One arginine stands out on the loops of bacterial serine O-acetyltransferase, in a site otherwise rich in aspartates and isoleucines. This enzyme is the target, and the binder is a nanobody, numbered sequentially along its chain rather than by an antibody scheme.

Target sequence: MGKNTVFSHKGLGVVIGHDTIIGDNCKILHNVTIGGRAGIRANPIIGDNVLIGAGAILLGDIIIGNNVKIGAGSVVVKDIPNNQVVVGNPAKPIKK

Starting nanobody: QVQLVESGGGLVQPGGSLRLSCAASGSTSGIFLMGWYRQAPGEQRESVASMTNSGKSIYADSVKGRFTISRDNAKNTVALQMNSLKPEDTAVYYCHARALHDNEWKRYWGQGTQVTVSS

A model of the two together, with the target as the first chain:
């Protein structure tokens, strides 16, 4: 767990795999799940300054880059580069 | 492009030790994570140990307390000290790296080095 990383609502409903790396200055909202994916023996790795919206699900052998915002309820099963905002199931970058 | 070259595999008796080493070359400035995966015949590839460029590490539960990962960021090397080896540690061990190139994650694999733990 990185420096200044906080859990909204004292981590209500948050489930995080034992061997998950979470960087500095992240904010993790309630009911977030971060864990392994069936058939994949590796957990997500999360960079710095990541906002994880309520109810988001991050699964598998993936990297979440720095300065990423993950929208509420999103399902993230692929790597996310730095500086992205993603939403949906499966999560995809928001474009204008 | 990143190339990964492993060394240090071999045959060892139960309870023994081995040290694996991996050197990265090429476009190494973007490497975020280096680590080790393993795959035994008929099984899925699994993460063994990984370390970020800031020194944060994770280990599979099956190797905690027995294996130690270390990195030299200046030399772009990663090593795995494997102690108290068991027959179930027998596998091909792959060096793995994840790098951010042009704001896209790229995954690189070594060719693998065999580790065999047998009487």
């Amino acid at each position: 767990m990185g420096k200044n990383t906080v859990f909204s609502h004292k981590g209500l409903g948050v489930v995080i795999g034992h061997d998950t790396i979470i960087g500095d200055n992240c904010k993790i909202l309630h009911n977030v799940t971060i864990g392994g994916r069936a058939g994949i023996r590796a957990n997500p790795i999360i960079g710095d300054n990541v906002l994880i919206g309520a109810g988001a699900i991050l699964l598998g052998d993936i990297i979440i880059g720095n300065n990423v915002k993950i929208g509420a309820g999103s399902v993230v099963v692929k790597d996310i580069p730095n500086n992205q905002v993603v939403v949906g199931n499966p999560a995809k970058p928001i474009k204008k | 492009q990143v190339q990964l070259v492993e060394s240090g595999g071999g045959l060892v008796q139960p309870g023994g030790s081995l040290r694996l080493s991996c050197a990265a070359s090429g476009s190494t400035s973007g490497i975020f994570l280096m680590g080790w995966y393993r795959q035994a015949p008929g099984e899925q590839r699994e993460s063994v140990a990984s370390m970020t460029n800031s020194g944060k590490s994770i280990y599979a539960d099956s190797v905690k307390g027995r294996f130690t990962i270390s990195r030299d960021n200046a030399k772009n090397t990663v090593a795995l000290q494997m102690n108290s080896l068991k027959p179930e540690d027998t596998a091909v061990y792959y060096c793995h790296a994840r790098a951010l190139h042009d704001n896209e994650w790229k995954r690189y694999w070594g060719q693998g080095t065999q580790v065999t733990v047998s009487s």

Every structure and outcome here is computed, so each verdict on binding is a prediction from a modelled interface, not a measurement. Each step makes replacements in the template, the best design so far, and is compared with it.

## Step 1: Positions 32 and 105

What does F32V+W105L do? Phe32 in CDR1 rests on the target's Ile45 and Ile63. Trp105 in CDR3 lies against target Ile63, Gly65 and Asp79 and hydrogen-bonds to the Ile80 backbone.

Result: The variant is predicted to bind far worse, and no reliable pose emerges. Smaller side chains probably leave Ile63 poorly covered, and leucine cannot supply tryptophan's hydrogen bond, but either replacement could be responsible.

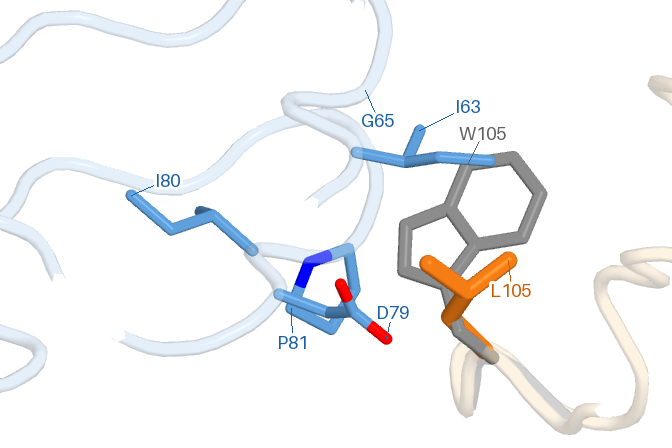
W105L overlaid on the template's pose, with the old side chain gray, the new one orange and target Ile63, Gly65, Asp79 and Ile80 blue. Dashes in these pictures mark polar contacts in a single prediction; the text counts only contacts that most of the models share.

## Step 2: Positions 32 and 103

How does F32I+N103G fare? Phe32 covers the two target isoleucines, while Asn103 in CDR3 hydrogen-bonds to the backbone of target Asn82.

Result: Predicted binding is much worse, with no dependable placement. Isoleucine may not substitute for a flat ring, or glycine may loosen CDR3.

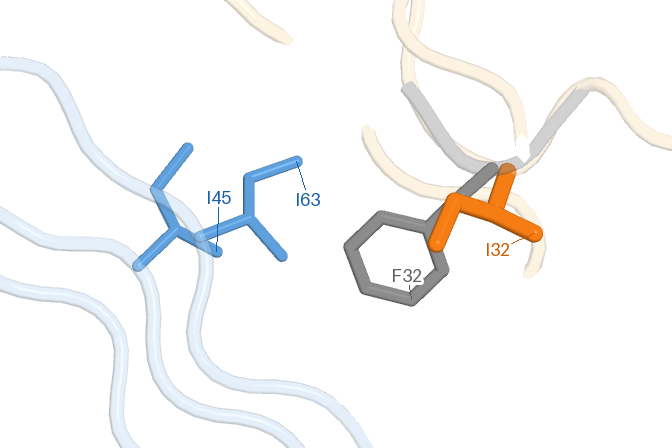
F32I overlaid on the template's pose, beside target Ile45 and Ile63.

## Step 3: Positions 33 and 59

What comes of L33I+Y59V? Leu33 in CDR1 contacts target Ile45, and Tyr59 in CDR2 only grazes target Asp19.

Result: The pair is predicted to bind about as well, so the template stays. Both contacts persist, suggesting that these positions tolerate other nonpolar shapes.

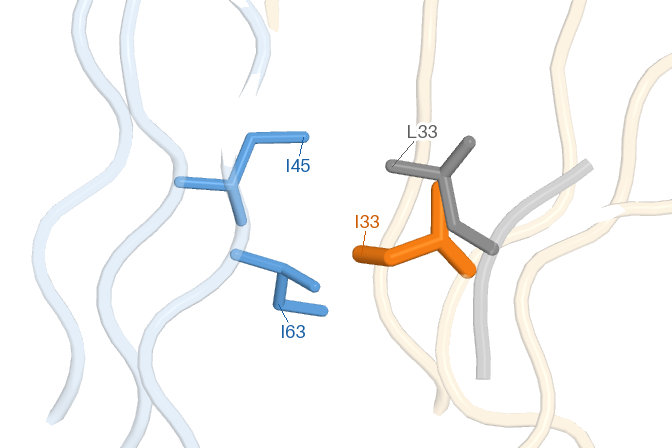
L33I beside target Ile45 and Ile63.

## Step 4: Positions 98 and 107

What is the effect of R98N+R107H in CDR3? Arg98 forms a salt bridge with target Asp61 and touches Ile63. Arg107 pairs with target Asp79 and hydrogen-bonds to the backbone of target Asp61.

Result: This design is predicted to bind far worse and has no trustworthy pose. Shorter, largely uncharged residues probably cannot satisfy the aspartates, though the two losses cannot be weighed separately.

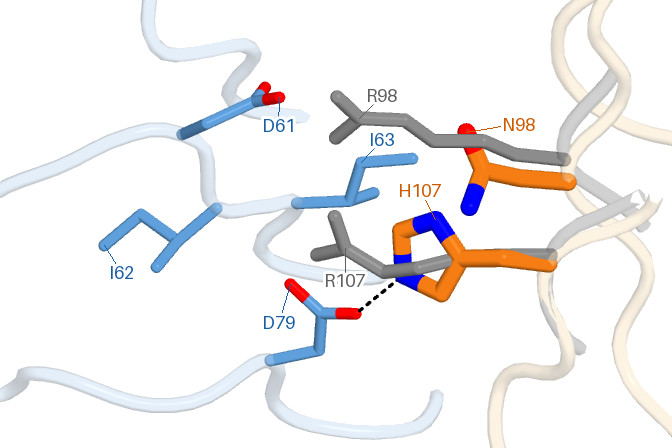
R98N+R107H near target Asp61, Ile63 and Asp79.

## Step 5: Position 56

How does K56H compare? Lys56 in CDR2 leans on target Ile21 and forms a salt bridge with Asp24.

Result: Predicted binding is essentially unchanged, and lysine stays. His56 touches target Gly2 and hydrogen-bonds to Asp24, while binder Gln44 gains contact with target Arg41. A hydrogen bond apparently can stand in for the charge pair.

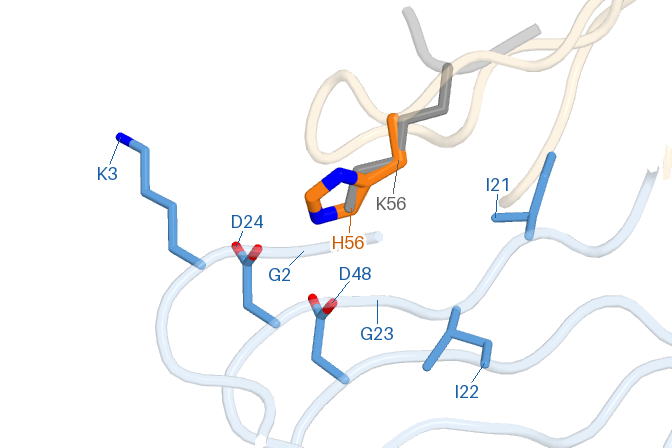
K56H among target Gly2, Ile21 and Asp24.

## Step 6: Position 56 again

What happens with K56P, which replaces the same partner of target Ile21 and Asp24?

Result: The nanobody is predicted to bind worse. Pro56 makes no lasting contact with the target. Unlike lysine or histidine, it has no hydrogen to donate to Asp24, and it may also constrain the loop.

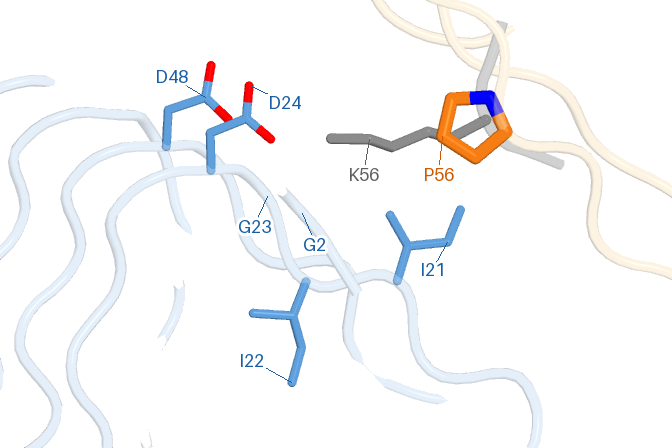
K56P near target Ile21 and Asp24.

## Step 7: Positions 54 and 100

What does S54R+L100Y bring? Ser54 in CDR2 has no consistent target contact, and Leu100 in CDR3 rests on target Asn82.

Result: The variant is predicted to bind better and becomes the template. Arg54 forms salt bridges with target Asp24 and Asp48. Tyr100 lies on target Pro81 and Asn82 and hydrogen-bonds to the latter's backbone. Either or both may outweigh the binder's losses in this model: Phe32's contact with Ile63, Leu33's with Ile45 and Lys56's salt bridge.

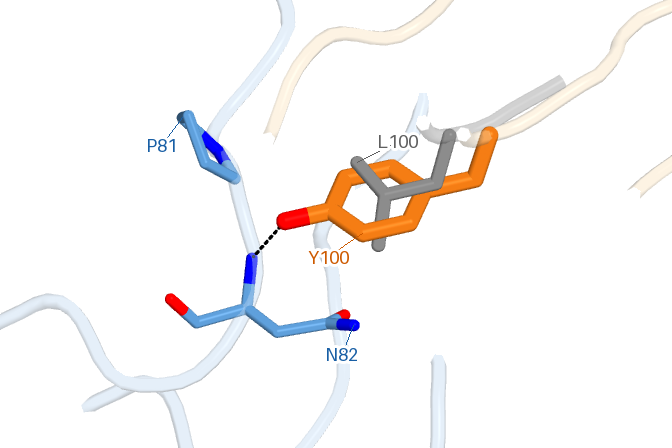
L100Y beside target Pro81 and Asn82.

## Step 8: Position 58

Where does I58A lead? Ile58 in CDR2 sits against target Asp19 and Ile21.

Result: Better binding is predicted, and alanine is carried forward. Ala58 keeps both contacts, while binder Leu33, Ser47 and Thr52 pick up target Ile45, Ala42 and Ile21, respectively. In this model, the binder's own Asp61 no longer crowds the like-charged target Asp19. Less bulk probably lets the surfaces settle together.

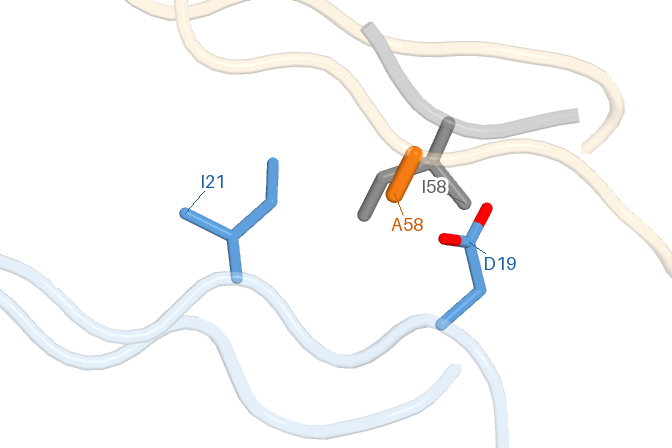
I58A beside target Asp19 and Ile21.

## Step 9: Position 58 again

How does A58D fare, given that Ala58 touches target Asp19 and Ile21?

Result: It is predicted to bind far worse, and its position on the target is uncertain. The new carboxylate would likely repel Asp19 and suit the nonpolar Ile21 poorly.

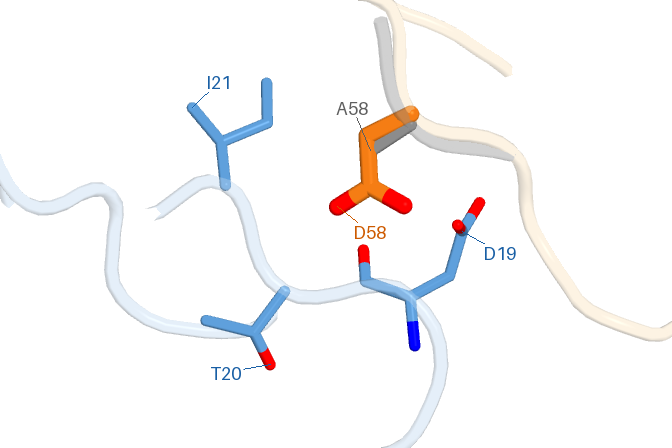
A58D overlaid on the template's pose, near target Asp19 and Ile21.

## Step 10: Position 100

What does Y100T do? Tyr100 covers target Pro81 and Asn82 and hydrogen-bonds to the Asn82 backbone.

Result: Predicted binding becomes much worse. Thr100 holds no stable target contact, perhaps because its short, branched side chain cannot engage Asn82.

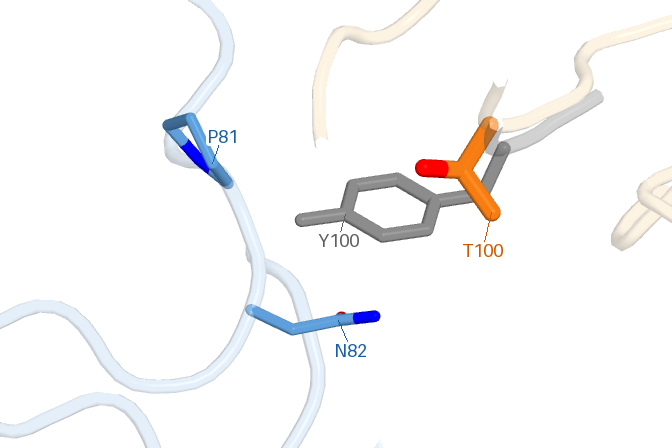
Y100T near target Pro81 and Asn82.

## Step 11: Positions 32 and 100

What follows from F32L+Y100R? In this template, Phe32 rests on target Ile63, and Tyr100 on Pro81 and Asn82.

Result: The pair is predicted to bind far worse. The nanobody docks differently, with Leu32 merely brushing target Ile21 and Ile45 and Arg100 pairing with Asp48. That salt bridge seems a poor exchange for the original contacts.

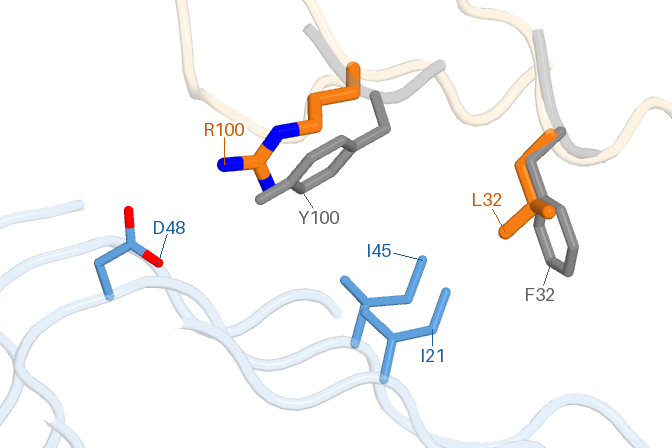
F32L+Y100R, with the two binders superimposed, near target Ile21, Ile45 and Asp48.

## Step 12: Position 52

How does T52H compare? Thr52 in CDR2 presses against target Ile21.

Result: This variant is predicted to bind much worse. His52 still touches Ile21, and binder Lys64 gains a hydrogen bond to target His18, but Lys56 loses a salt bridge with Asp24. The ring may crowd CDR2, though the contacts do not fully explain so large a drop.

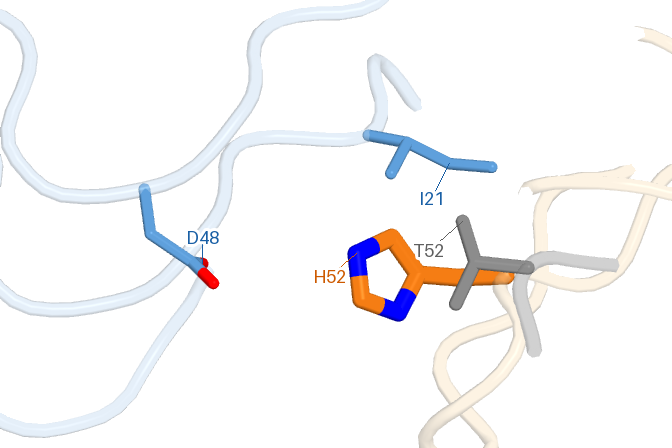
T52H near target Ile21 and Asp48.

## Step 13: Positions 33 and 59

What comes of L33I+Y59I? Leu33 touches target Ile45, and the backbone of Tyr59 here hydrogen-bonds to target Asp19.

Result: Predicted binding holds level, and neither replacement is kept. Both interactions survive, although Lys56 slips off target Ile21. A bond made through the backbone probably depends little on the side chain.

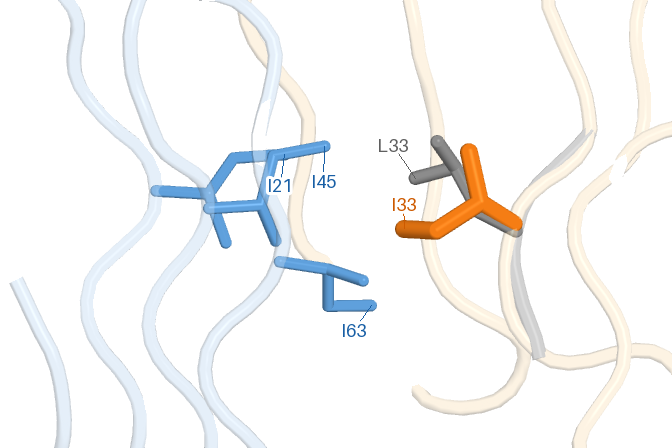
L33I among target Ile21, Ile45 and Ile63.

## Step 14: Position 100

What is the effect of Y100D, which replaces the ring lying on target Pro81 and Asn82?

Result: The design is predicted to bind about equally well, and tyrosine stays. Asp100 hydrogen-bonds to Asn82, and binder Asn103 regains its bond to that residue's backbone, while Lys56 loses contact with Ile21. Since threonine made no such link, engaging Asn82 seems to matter more than having a ring.

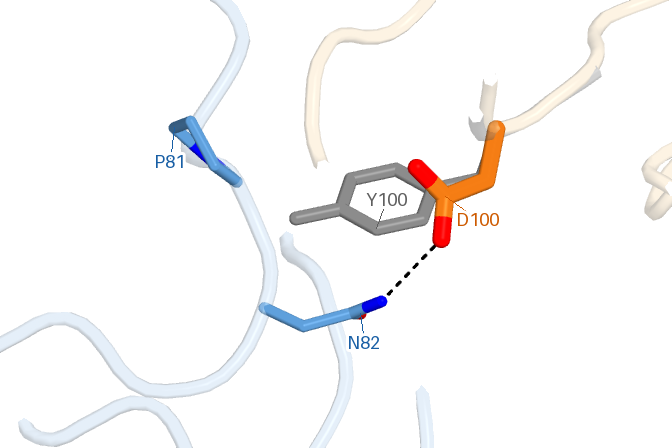
Y100D beside target Pro81 and Asn82.

## Step 15: Positions 57 and 99

What does S57I+A99V do? Ser57 in CDR2 skims target Asp19 and Ile21, and Ala99 in CDR3 has no regular target contact.

Result: The pair is predicted to bind better and becomes the template. Ile57 only brushes Ile21 and Val99 makes no consistent contact, though framework Tyr37 now meets target Ile40. These contacts explain little, and one or both branched residues may instead steady the loops.

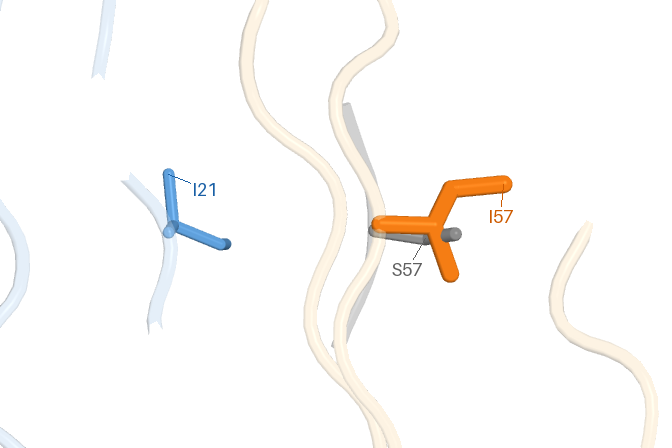
S57I near target Ile21.

## Step 16: Position 56

How does K56Y fare? Lys56 now lies along target Ile22 and Gly23 and pairs with Asp24.

Result: No real change in binding is predicted, so lysine remains. Like histidine, Tyr56 touches target Gly2 and hydrogen-bonds to Asp24, which probably compensates for the salt bridge. Binder Tyr37 loses target Ile40, and Gln44 loses its bond to the Gly39 backbone.

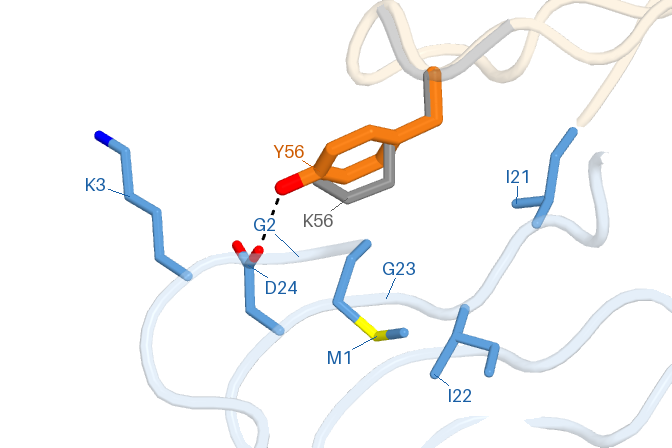
K56Y among target Gly2, Ile22, Gly23 and Asp24.

## Step 17: Positions 58 and 59

What happens with A58F+Y59F? Ala58 sits on target Asp19 and Ile21, while Tyr59 grazes Asp19.

Result: The variant is predicted to bind worse. Both phenylalanines keep those contacts, but Tyr37 loses target Ile40 and Gln44 its bond to Gly39. Bulk at 58 is the likelier cause, given the earlier preference for alanine, but this step does not isolate it.

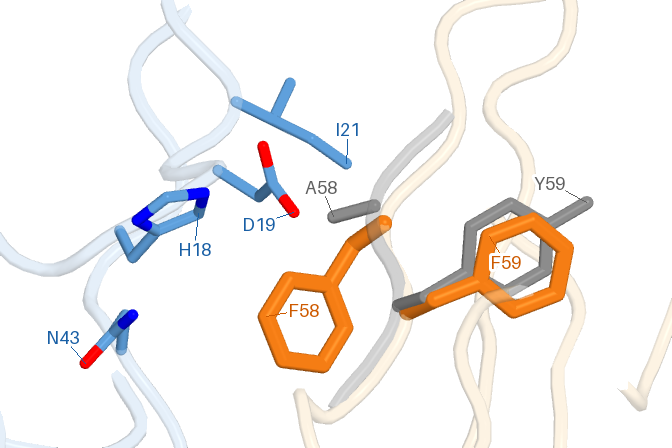
A58F+Y59F near target Asp19 and Ile21.

## What the target wants

The best design comes from step 15 and carries S54R+S57I+I58A+A99V+L100Y. It is predicted to bind far better than the starting nanobody, with a confidently modelled interface.

Final nanobody: QVQLVESGGGLVQPGGSLRLSCAASGSTSGIFLMGWYRQAPGEQRESVASMTNRGKIAYADSVKGRFTISRDNAKNTVALQMNSLKPEDTAVYYCHARVYHDNEWKRYWGQGTQVTVSS

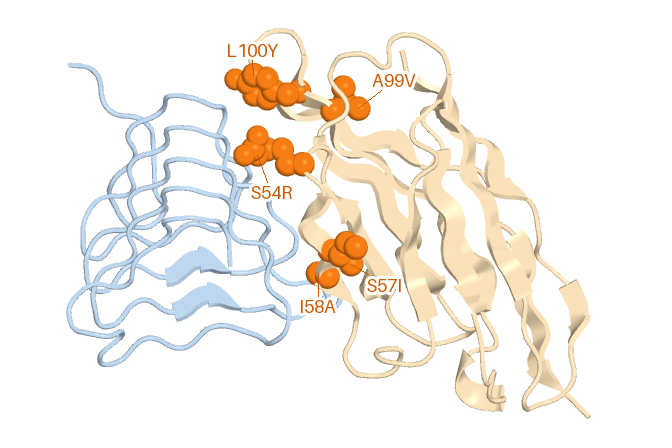
The final complex, with the target pale blue, the binder pale orange and side chains that differ from the start as orange spheres.

The predictions favor positive side chains facing the target's aspartates: Arg98 and Arg107 at Asp61 and Asp79, and Arg54 at Asp24 and Asp48. They also favor keeping Phe32 and Trp105 over target Ile63. All five were changed only in paired replacements, so their individual shares are uncertain.

Position 100 needs to engage target Asn82, as tyrosine and aspartate do. Position 56 suits a hydrogen-bond donor for Asp24, whether lysine, histidine or tyrosine. Near target Ile21, compact residues fare best, with threonine at 52 and alanine at 58. Ile57 and Val99 help as a pair, while 33 and 59 tolerate the nonpolar alternatives tried. In the framework, which no step altered, Glu46 pairs with target Arg41, and binder residues 45 and 47 bond to its backbone.

The predictions argue against negative charge or bulk at 58, histidine at 52, proline at 56 and threonine at 100, and against giving up the aromatic and arginine contacts around target Ile63.